Mutating a nanobody against small nuclear ribonucleoprotein E

Target, small nuclear ribonucleoprotein E from Platyhelminthes: MIRRAFSHITRIDFHSVYRVYQSKARVQIWLYEQTNLRIEGIIIGFDEYMNLVLGDACERHMKSGAKRPLGRILLKGETITLVQAC

Starting nanobody, numbered sequentially along the chain: QVQLVESGGGLVQAGGSLRLSCAASGFTFSSYITGWYRQAPGKQRELVAAISGRSNTHYADFVEGRFTISRGNAKNTVYLQMNSLSVEDTAVYYCATSRFFGPADDWEYWGQGTQVTVSS

Folding the sequences together gives this model.
């Protein structure tokens, strides 16, 4: 199924992450106990613990809208609350 | 040293079944994701199915419920049970494994492949 990736993802599992990865959609990632900062990027790899390798990643400051480029990062699955299509 | 050896390929009639095996050595199943890829002549290699160290599975859409990936316990073996085969399933099937799921070019280890040929 080809959809706009995951406008409302409430949990992370292998199948859901694979579909987002396959779509190559840019995503916004909500972080555990953090409401003022999100991570944006493209999922270019992941492991069984849902740790994500993100390409073209950035910090998005939600209050100001500011963007701080991060490049390629590894984001620990334990810090992720939700993955949402941009 | 990680080694992957596929077996179980062969010639089969359309509608038939085949079971592929991938025997692995030199790594811990719990640390790696294993996938089956296939490549038909003139086509790009494509993912068929994948299984994580925790036995979570994923299937490509074209599988349409016909194939099942599974893991053997102490044997360090991954299987692909293929049912309801059609001519479009004719390809070389490769077993691959990696700590991270990603583009095919990034997978760490590959087997040599086993030919599956489906005749009508």
């Amino acid at each position: 199924m080809i959809r706009r990736a995951f406008s409302h993802i409430t949990r992370i599992d292998f199948h859901s992450v694979y579909r987002v990865y396959q779509s190559k959609a840019r995503v916004q990632i909500w972080l555990y106990e953090q409401t003022n900062l999100r991570i944006e990027g493209i999922i270019i790899g992941f492991d069984e613990y849902m740790n994500l390798v993100l390409g073209d990643a950035c910090e998005r400051h939600m209050k100001s809208g500011a963007k701080r480029p991060l490049g390629r990062i590894l984001l620990k699955g334990e810090t992720i609350t939700l993955v949402q299509a941009c | 040293q990680v080694q992957l050896v596929e077996s179980g390929g062969g010639l089969v009639q359309a509608g038939g079944s085949l079971r592929l095996s991938c025997a692995a050595s030199g790594f811990t199943f719990s640390s790696y994701i294993t996938g089956w890829y296939r490549q038909a002549p003139g086509k790009q290699r494509e993912l068929v199915a994948a299984i994580s160290g925790r036995s979570n599975t994923h299937y490509a859409d074209f599988v349409e419920g016909r194939f099942t990936i599974s893991r053997g316990n102490a044997k360090n073996t991954v299987y692909l049970q293929m049912n309801s085969l059609s001519v479009e399933d004719t390809a070389v099937y490769y077993c691959a494994t990696s700590r991270f799921f990603g583009p095919a070019d990034d997978w760490e280890y590959w087997g040599q492949g086993t030919q599956v040929t489906v005749s009508s």

All structures and changes in binding here are computed predictions, untested by experiment.

What happens when the starting nanobody, the first reference, takes I33L and G102A? I33 in CDR1 rests against target F14 and D47, while the backbone of G102 in CDR3 hydrogen-bonds to target Y21. Predicted binding is weaker. No reliable pose emerges, so neither the reshaped side chain nor the added methyl group can be singled out.

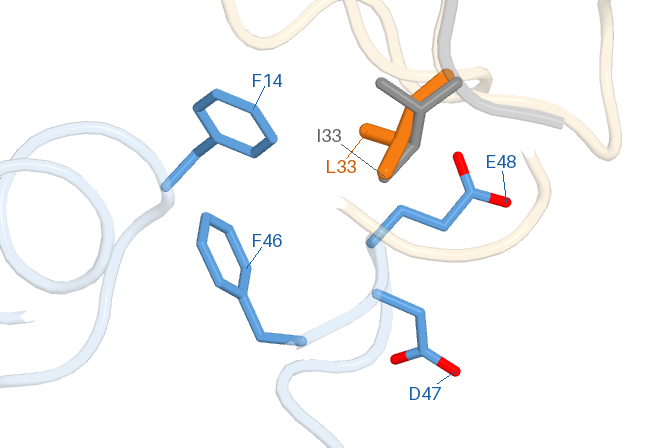
I33L is shown with target F14, F46, D47 and E48, the old side chain in gray, the new in orange and the target residues in blue. Dashes in these pictures mark polar contacts in a single prediction; the text counts only contacts that most of the models share.

How does R54I fare? R54 in CDR2 lies against target E48 and Y49, and its backbone hydrogen-bonds to E48. The mutation weakens predicted binding and leaves the nanobody's placement uncertain. Isoleucine branches close to the backbone and may hinder the loop shape that reaches E48.

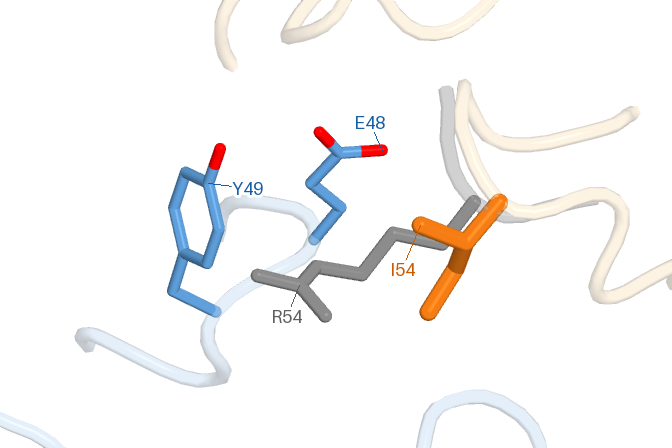
R54I is shown beside target E48 and Y49.

What does F101W do? F101 in CDR3 sits among target F14, Y18, Y21 and F46, and pairs with the backbone of F46 through a hydrogen bond. Binding is predicted to be weaker. There is no dependable pose, but tryptophan's larger ring may be too bulky for this aromatic patch.

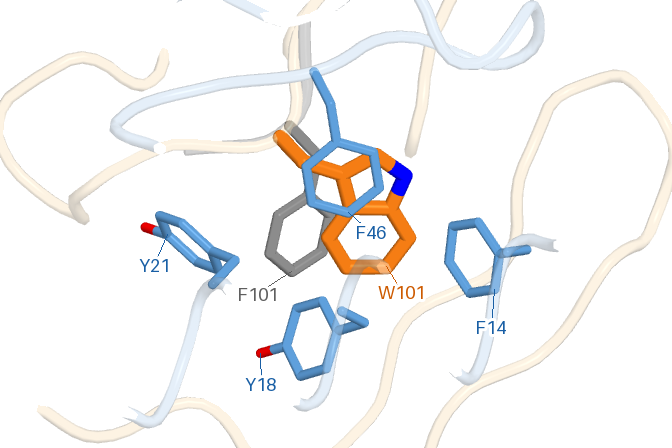
F101W appears with target F14, Y18, Y21 and F46.

What follows from I33V together with F101G? Binder I33 touches target F14 and D47, and F101 occupies the aromatic patch. The pair gives weaker predicted binding, with no settled pose. Both mutations remove nonpolar surface, a plausible cost, though their effects cannot be separated.

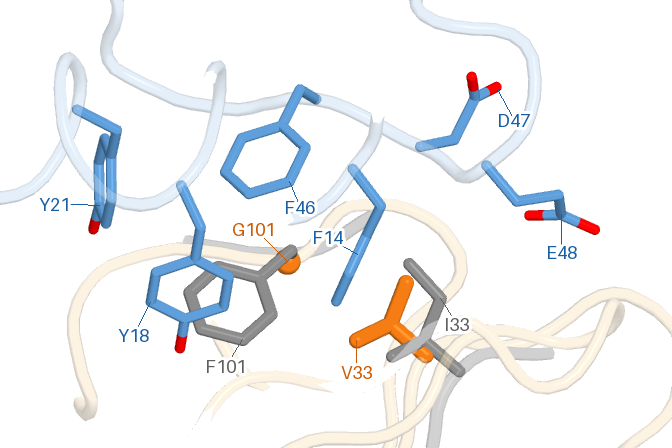
F101G and I33V appear with target F14, Y18, Y21, F46, D47 and E48.

How do S52T and G102P act together? S52 in CDR2 contacts target E48, and the G102 backbone bonds to target Y21. Predicted binding weakens, and the complex cannot be modelled with confidence. Proline restricts the backbone and lacks an amide hydrogen, which might disturb CDR3, but this step does not isolate it.

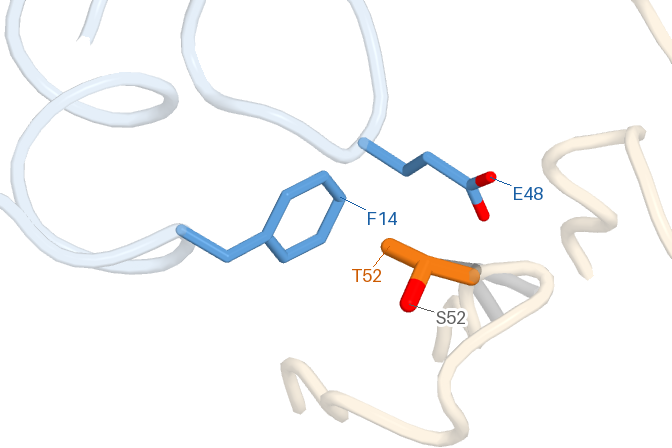
S52T is shown next to target F14 and E48.

What is the effect of F100N? F100 in CDR3 lies across target F46, D47, V53 and L74. The prediction is weaker binding, without a trustworthy pose. A small polar amide is probably a poor substitute for a phenyl ring on this largely hydrophobic strand surface.

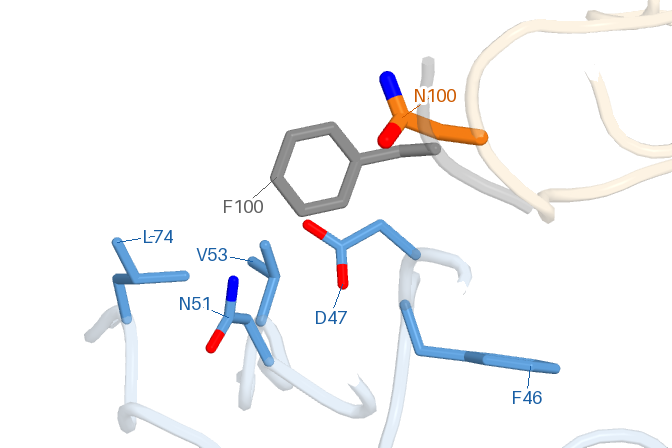
F100N is shown with target F46, D47, N51, V53 and L74.

What comes of combining S52Y and F101W? Binder S52 meets target E48, while F101 contacts target F14, Y18, Y21 and F46. Predicted binding is weaker, and the new contacts are uncertain. F101W is already unfavorable alone, so little can be concluded about tyrosine at 52.

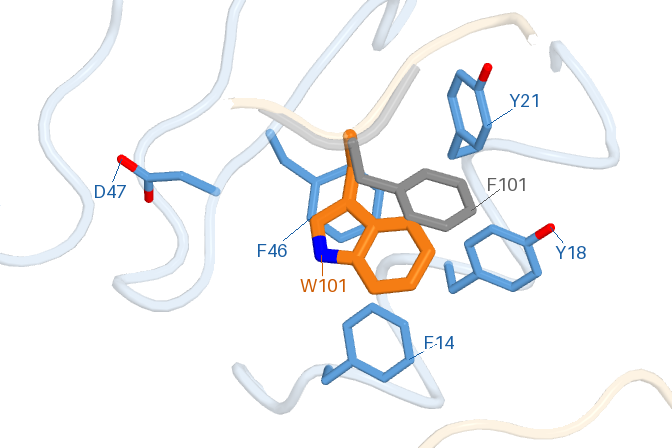
F101W is drawn among target F14, Y18, Y21, F46 and D47.

What if H58L accompanies F101G? H58 in CDR2 lies against target helix residues F14, H15 and Y18 and hydrogen-bonds to H15, while F101 sits in the adjoining aromatic patch. Computed binding comes out weaker, with no reliable placement. Emptying the space that F101 fills could explain this, leaving leucine's own effect unknown.

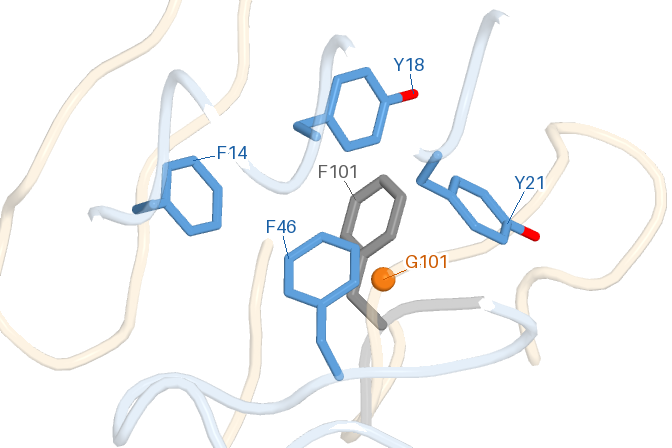
F101G is drawn with target F14, Y18, Y21 and F46.

How does the design respond to S52R with F100H? Binder S52 touches target E48, and F100 covers target F46, D47, V53 and L74. Weaker binding is predicted. Arginine could in principle pair with E48, but no dependable pose supports that. Crowding at 52 or a more polar ring at 100 could each be responsible.

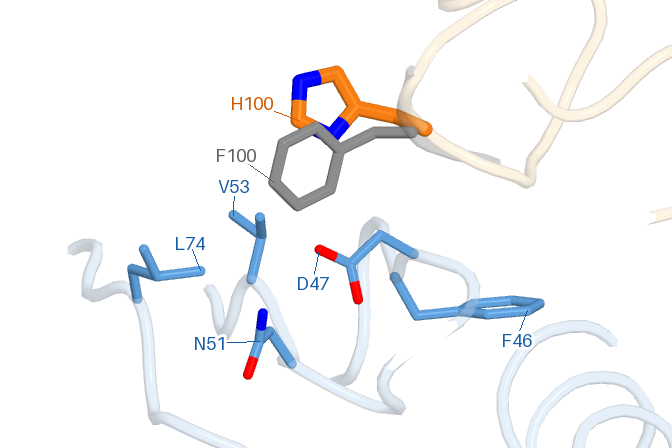
F100H, laid onto the earlier design's pose, appears with target F46, D47, N51, V53 and L74.

What does R54G change? Binder R54 leans on target E48 and Y49 and bonds to E48 through its backbone. Predicted binding is stronger, and this variant becomes the reference. G54 gives up the packing but keeps the backbone hydrogen bond. Since isoleucine is unfavorable here, backbone freedom may matter more than side-chain contact.

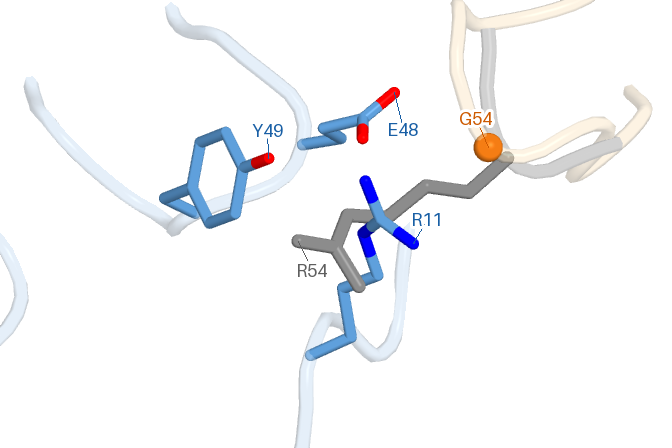
R54G is shown with target R11, E48 and Y49.

How does F101I compare with this reference? Binder F101 contacts target F14, Y18, Y21 and F46. Predicted binding is about the same, so the mutation is not kept. I101 retains Y21, F46 and the backbone bond to F46, while binder I33 and A50 pick up target F14 and binder L47 picks up Y18. Binder S52 and G54 lose their hold on target E48, and these gains and losses may cancel.

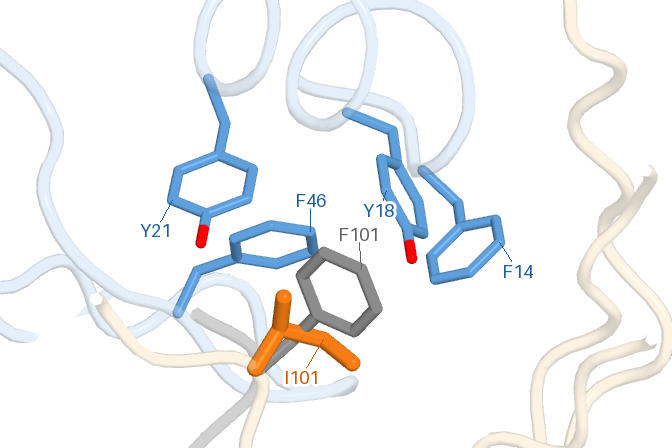
F101I appears among target F14, Y18, Y21 and F46.

What does S52T do alone? In the reference, binder S52 both touches and hydrogen-bonds to target E48. Predicted binding is essentially unchanged, and the reference stays. Threonine preserves the hydroxyl and the bond and also reaches target F14, apparently too small an addition to matter by itself.

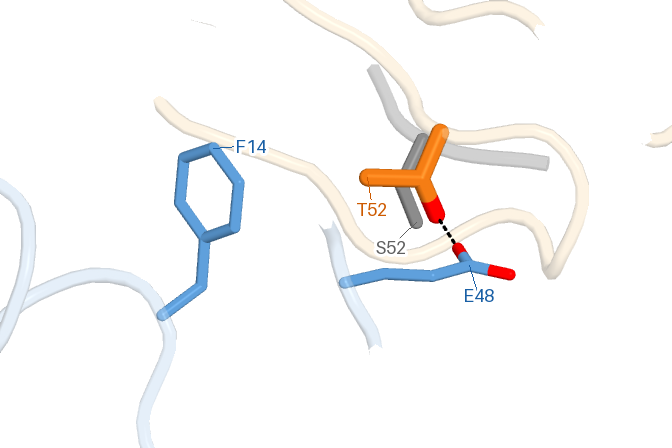
S52T is drawn beside target F14 and E48.

What results from G54L with G102H? The G54 backbone bonds to target E48, and binder G102 now only grazes target Y21 and I44. Predicted binding is much weaker, and no credible pose is found. Replacing flexible glycines with bulky residues may strain either loop or both.

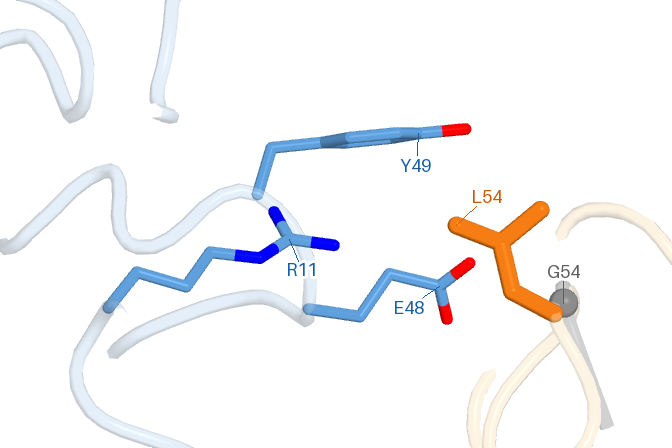
G54L is shown near target R11, E48 and Y49.

What happens when S52T is paired with H58I? Binder S52 bonds to target E48, while H58 rests on target F14 and Y18 and bonds to H15. Predicted binding is much stronger, and both mutations join R54G in the reference. T52 keeps its bond and adds F14, and I58 gives up the H15 bond while contacting target F14, Y18 and F46. Binder N56 also gains contact with F14 and a hydrogen bond to E48, although F101 loses F14. Because S52T alone is neutral, the gain appears to need I58, perhaps helped by T52. A compact hydrophobic side chain probably suits these aromatics better than histidine does.

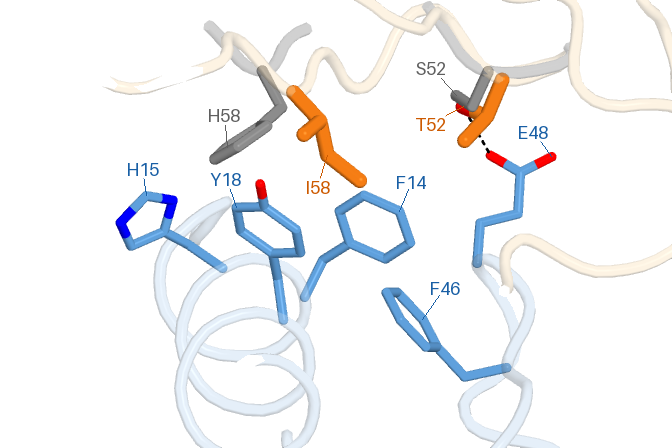
H58I and S52T are shown with target F14, H15, Y18, F46 and E48.

How do N56M and I58W fare? N56 in CDR2 touches target F14 and bonds to E48, and binder I58 meets target F14, Y18 and F46. Binding is predicted to be far weaker. M56 keeps F14 but loses the hydrogen bond, and W58 reaches only Y18, though binder F101 regains F14. Both the missing polar partner for E48 and an ill-fitting large ring may contribute.

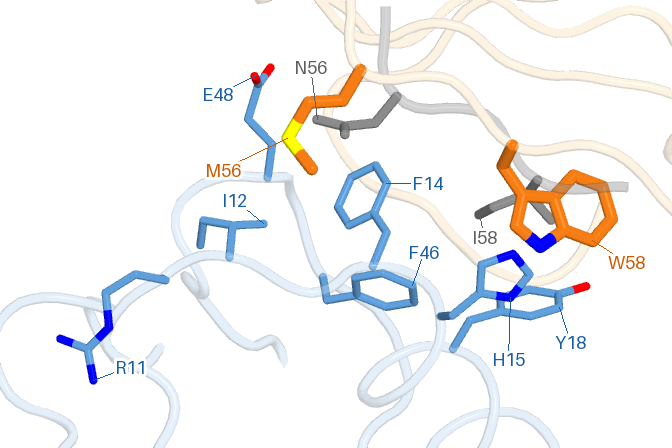
I58W and N56M appear with target R11, I12, F14, H15, Y18, F46 and E48.

What do F101I and G102Q do together? Binder F101 now contacts target Y18, Y21 and F46, while G102 brushes target Y21, I44 and G45. Predicted binding strengthens, and both are carried into the reference. I101 keeps those contacts and the backbone bond to F46, and adds target F14. Q102 remains at the fringe, much like glycine. Isoleucine may fit better now that I58 shares the patch, but it is neutral in the earlier reference, and neither mutation is isolated here.

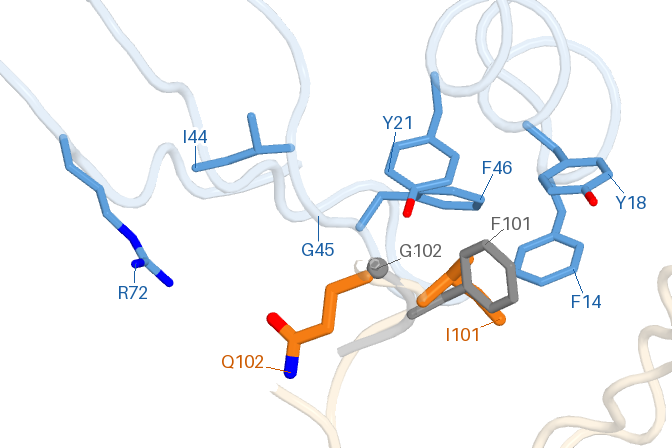
F101I and G102Q are drawn with target F14, Y18, Y21, I44, G45, F46 and R72.

What is the effect of T52N with Q102L? Binder T52 contacts target F14 and bonds to E48, while Q102 skims target Y21, I44 and G45. Much weaker binding is predicted. N52 still touches F14 and E48, but binder positions 52, 54 and 56 all lose their bonds to E48, and binder T57 loses its backbone bond to target H15. The L102 backbone bonds to Y21, and binder I33 and L47 gain packing. The disrupted CDR2 network probably outweighs those gains, whichever mutation causes it.

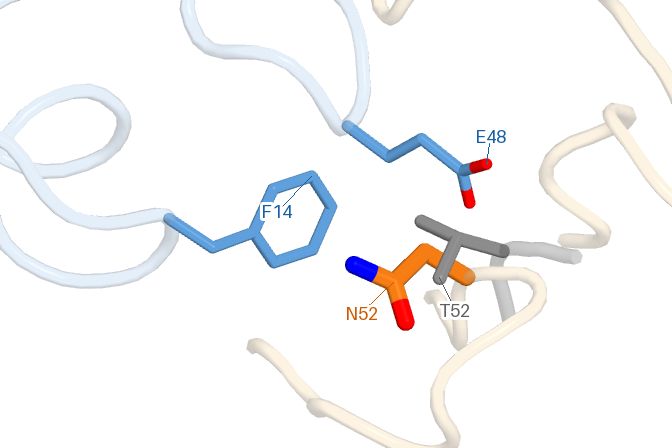
T52N is shown beside target F14 and E48.

What does I58Y do? In the current reference, binder I58 sits against target F14 and Y18. Predicted binding becomes far weaker. Y58 touches the same residues, so its own contacts do not explain the drop. Binder N56 loses F14 and T57 loses its bond to target H15, suggesting that the ring displaces CDR2. A new salt bridge from binder D61 to target R19 evidently does not compensate.

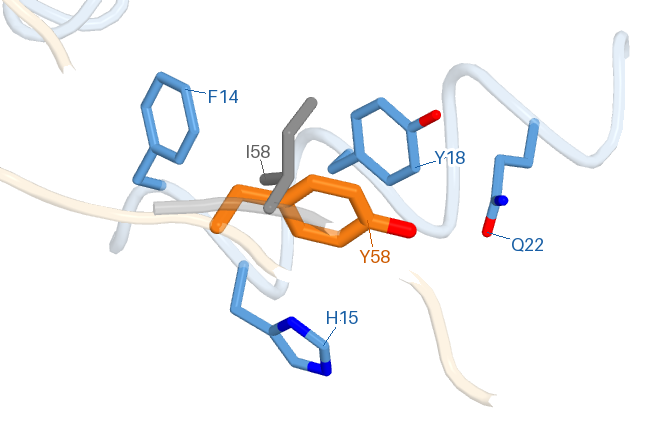
I58Y appears with target F14, H15, Y18 and Q22.

How do G54R and I101G act together? The G54 backbone bonds to target E48, and binder I101 contacts target F14, Y18, Y21 and F46. Predicted binding is much weaker, with no reliable pose. The pair reverses a favorable mutation and removes a hydrophobic side chain from the aromatic patch, and either could be costly.

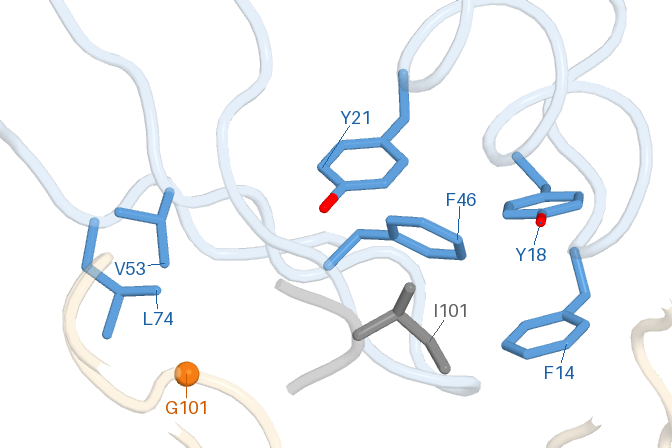
I101G, laid onto the earlier design's pose, is shown with target F14, Y18, Y21, F46, V53 and L74.

The best design overall carries S52T, R54G, H58I, F101I and G102Q. Its interface is modelled with confidence, and its predicted binding is much stronger than that of the starting nanobody.

Final sequence: QVQLVESGGGLVQAGGSLRLSCAASGFTFSSYITGWYRQAPGKQRELVAAITGGSNTIYADFVEGRFTISRGNAKNTVYLQMNSLSVEDTAVYYCATSRFIQPADDWEYWGQGTQVTVSS

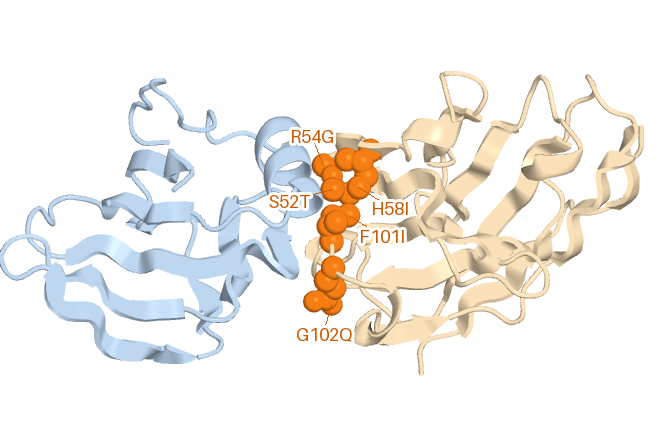
The whole final complex shows the target in pale blue, the binder in pale orange and the side chains that differ from the start as orange spheres.

For this target, the predictions favor a CDR2 that surrounds target E48 with hydrogen bonds, from binder T52, N56 and the backbones of G53 and G54, while the T57 backbone holds target H15. That suggests a small hydroxyl side chain at 52, glycine at 54 and a polar hydrogen-bond donor at 56.

They also favor hydrophobic cover for the target's aromatics. Isoleucine at binder 58 meets target F14 and Y18, phenylalanine at 100 covers the strand surface around target F46, V53 and L74, and isoleucine or phenylalanine at 101 fills the patch while bonding to the F46 backbone. Binder P103 rests on target Y21, and glutamine is accommodated at 102 with little contact.

The predictions argue against large aromatics at 58, tryptophan at 101, asparagine at 100 and bulky residues at 54. On the less direct evidence of paired mutations, they also discourage glycine at 101, histidine at 100 and changes at 52 or 56 that give up hydrogen bonds to target E48.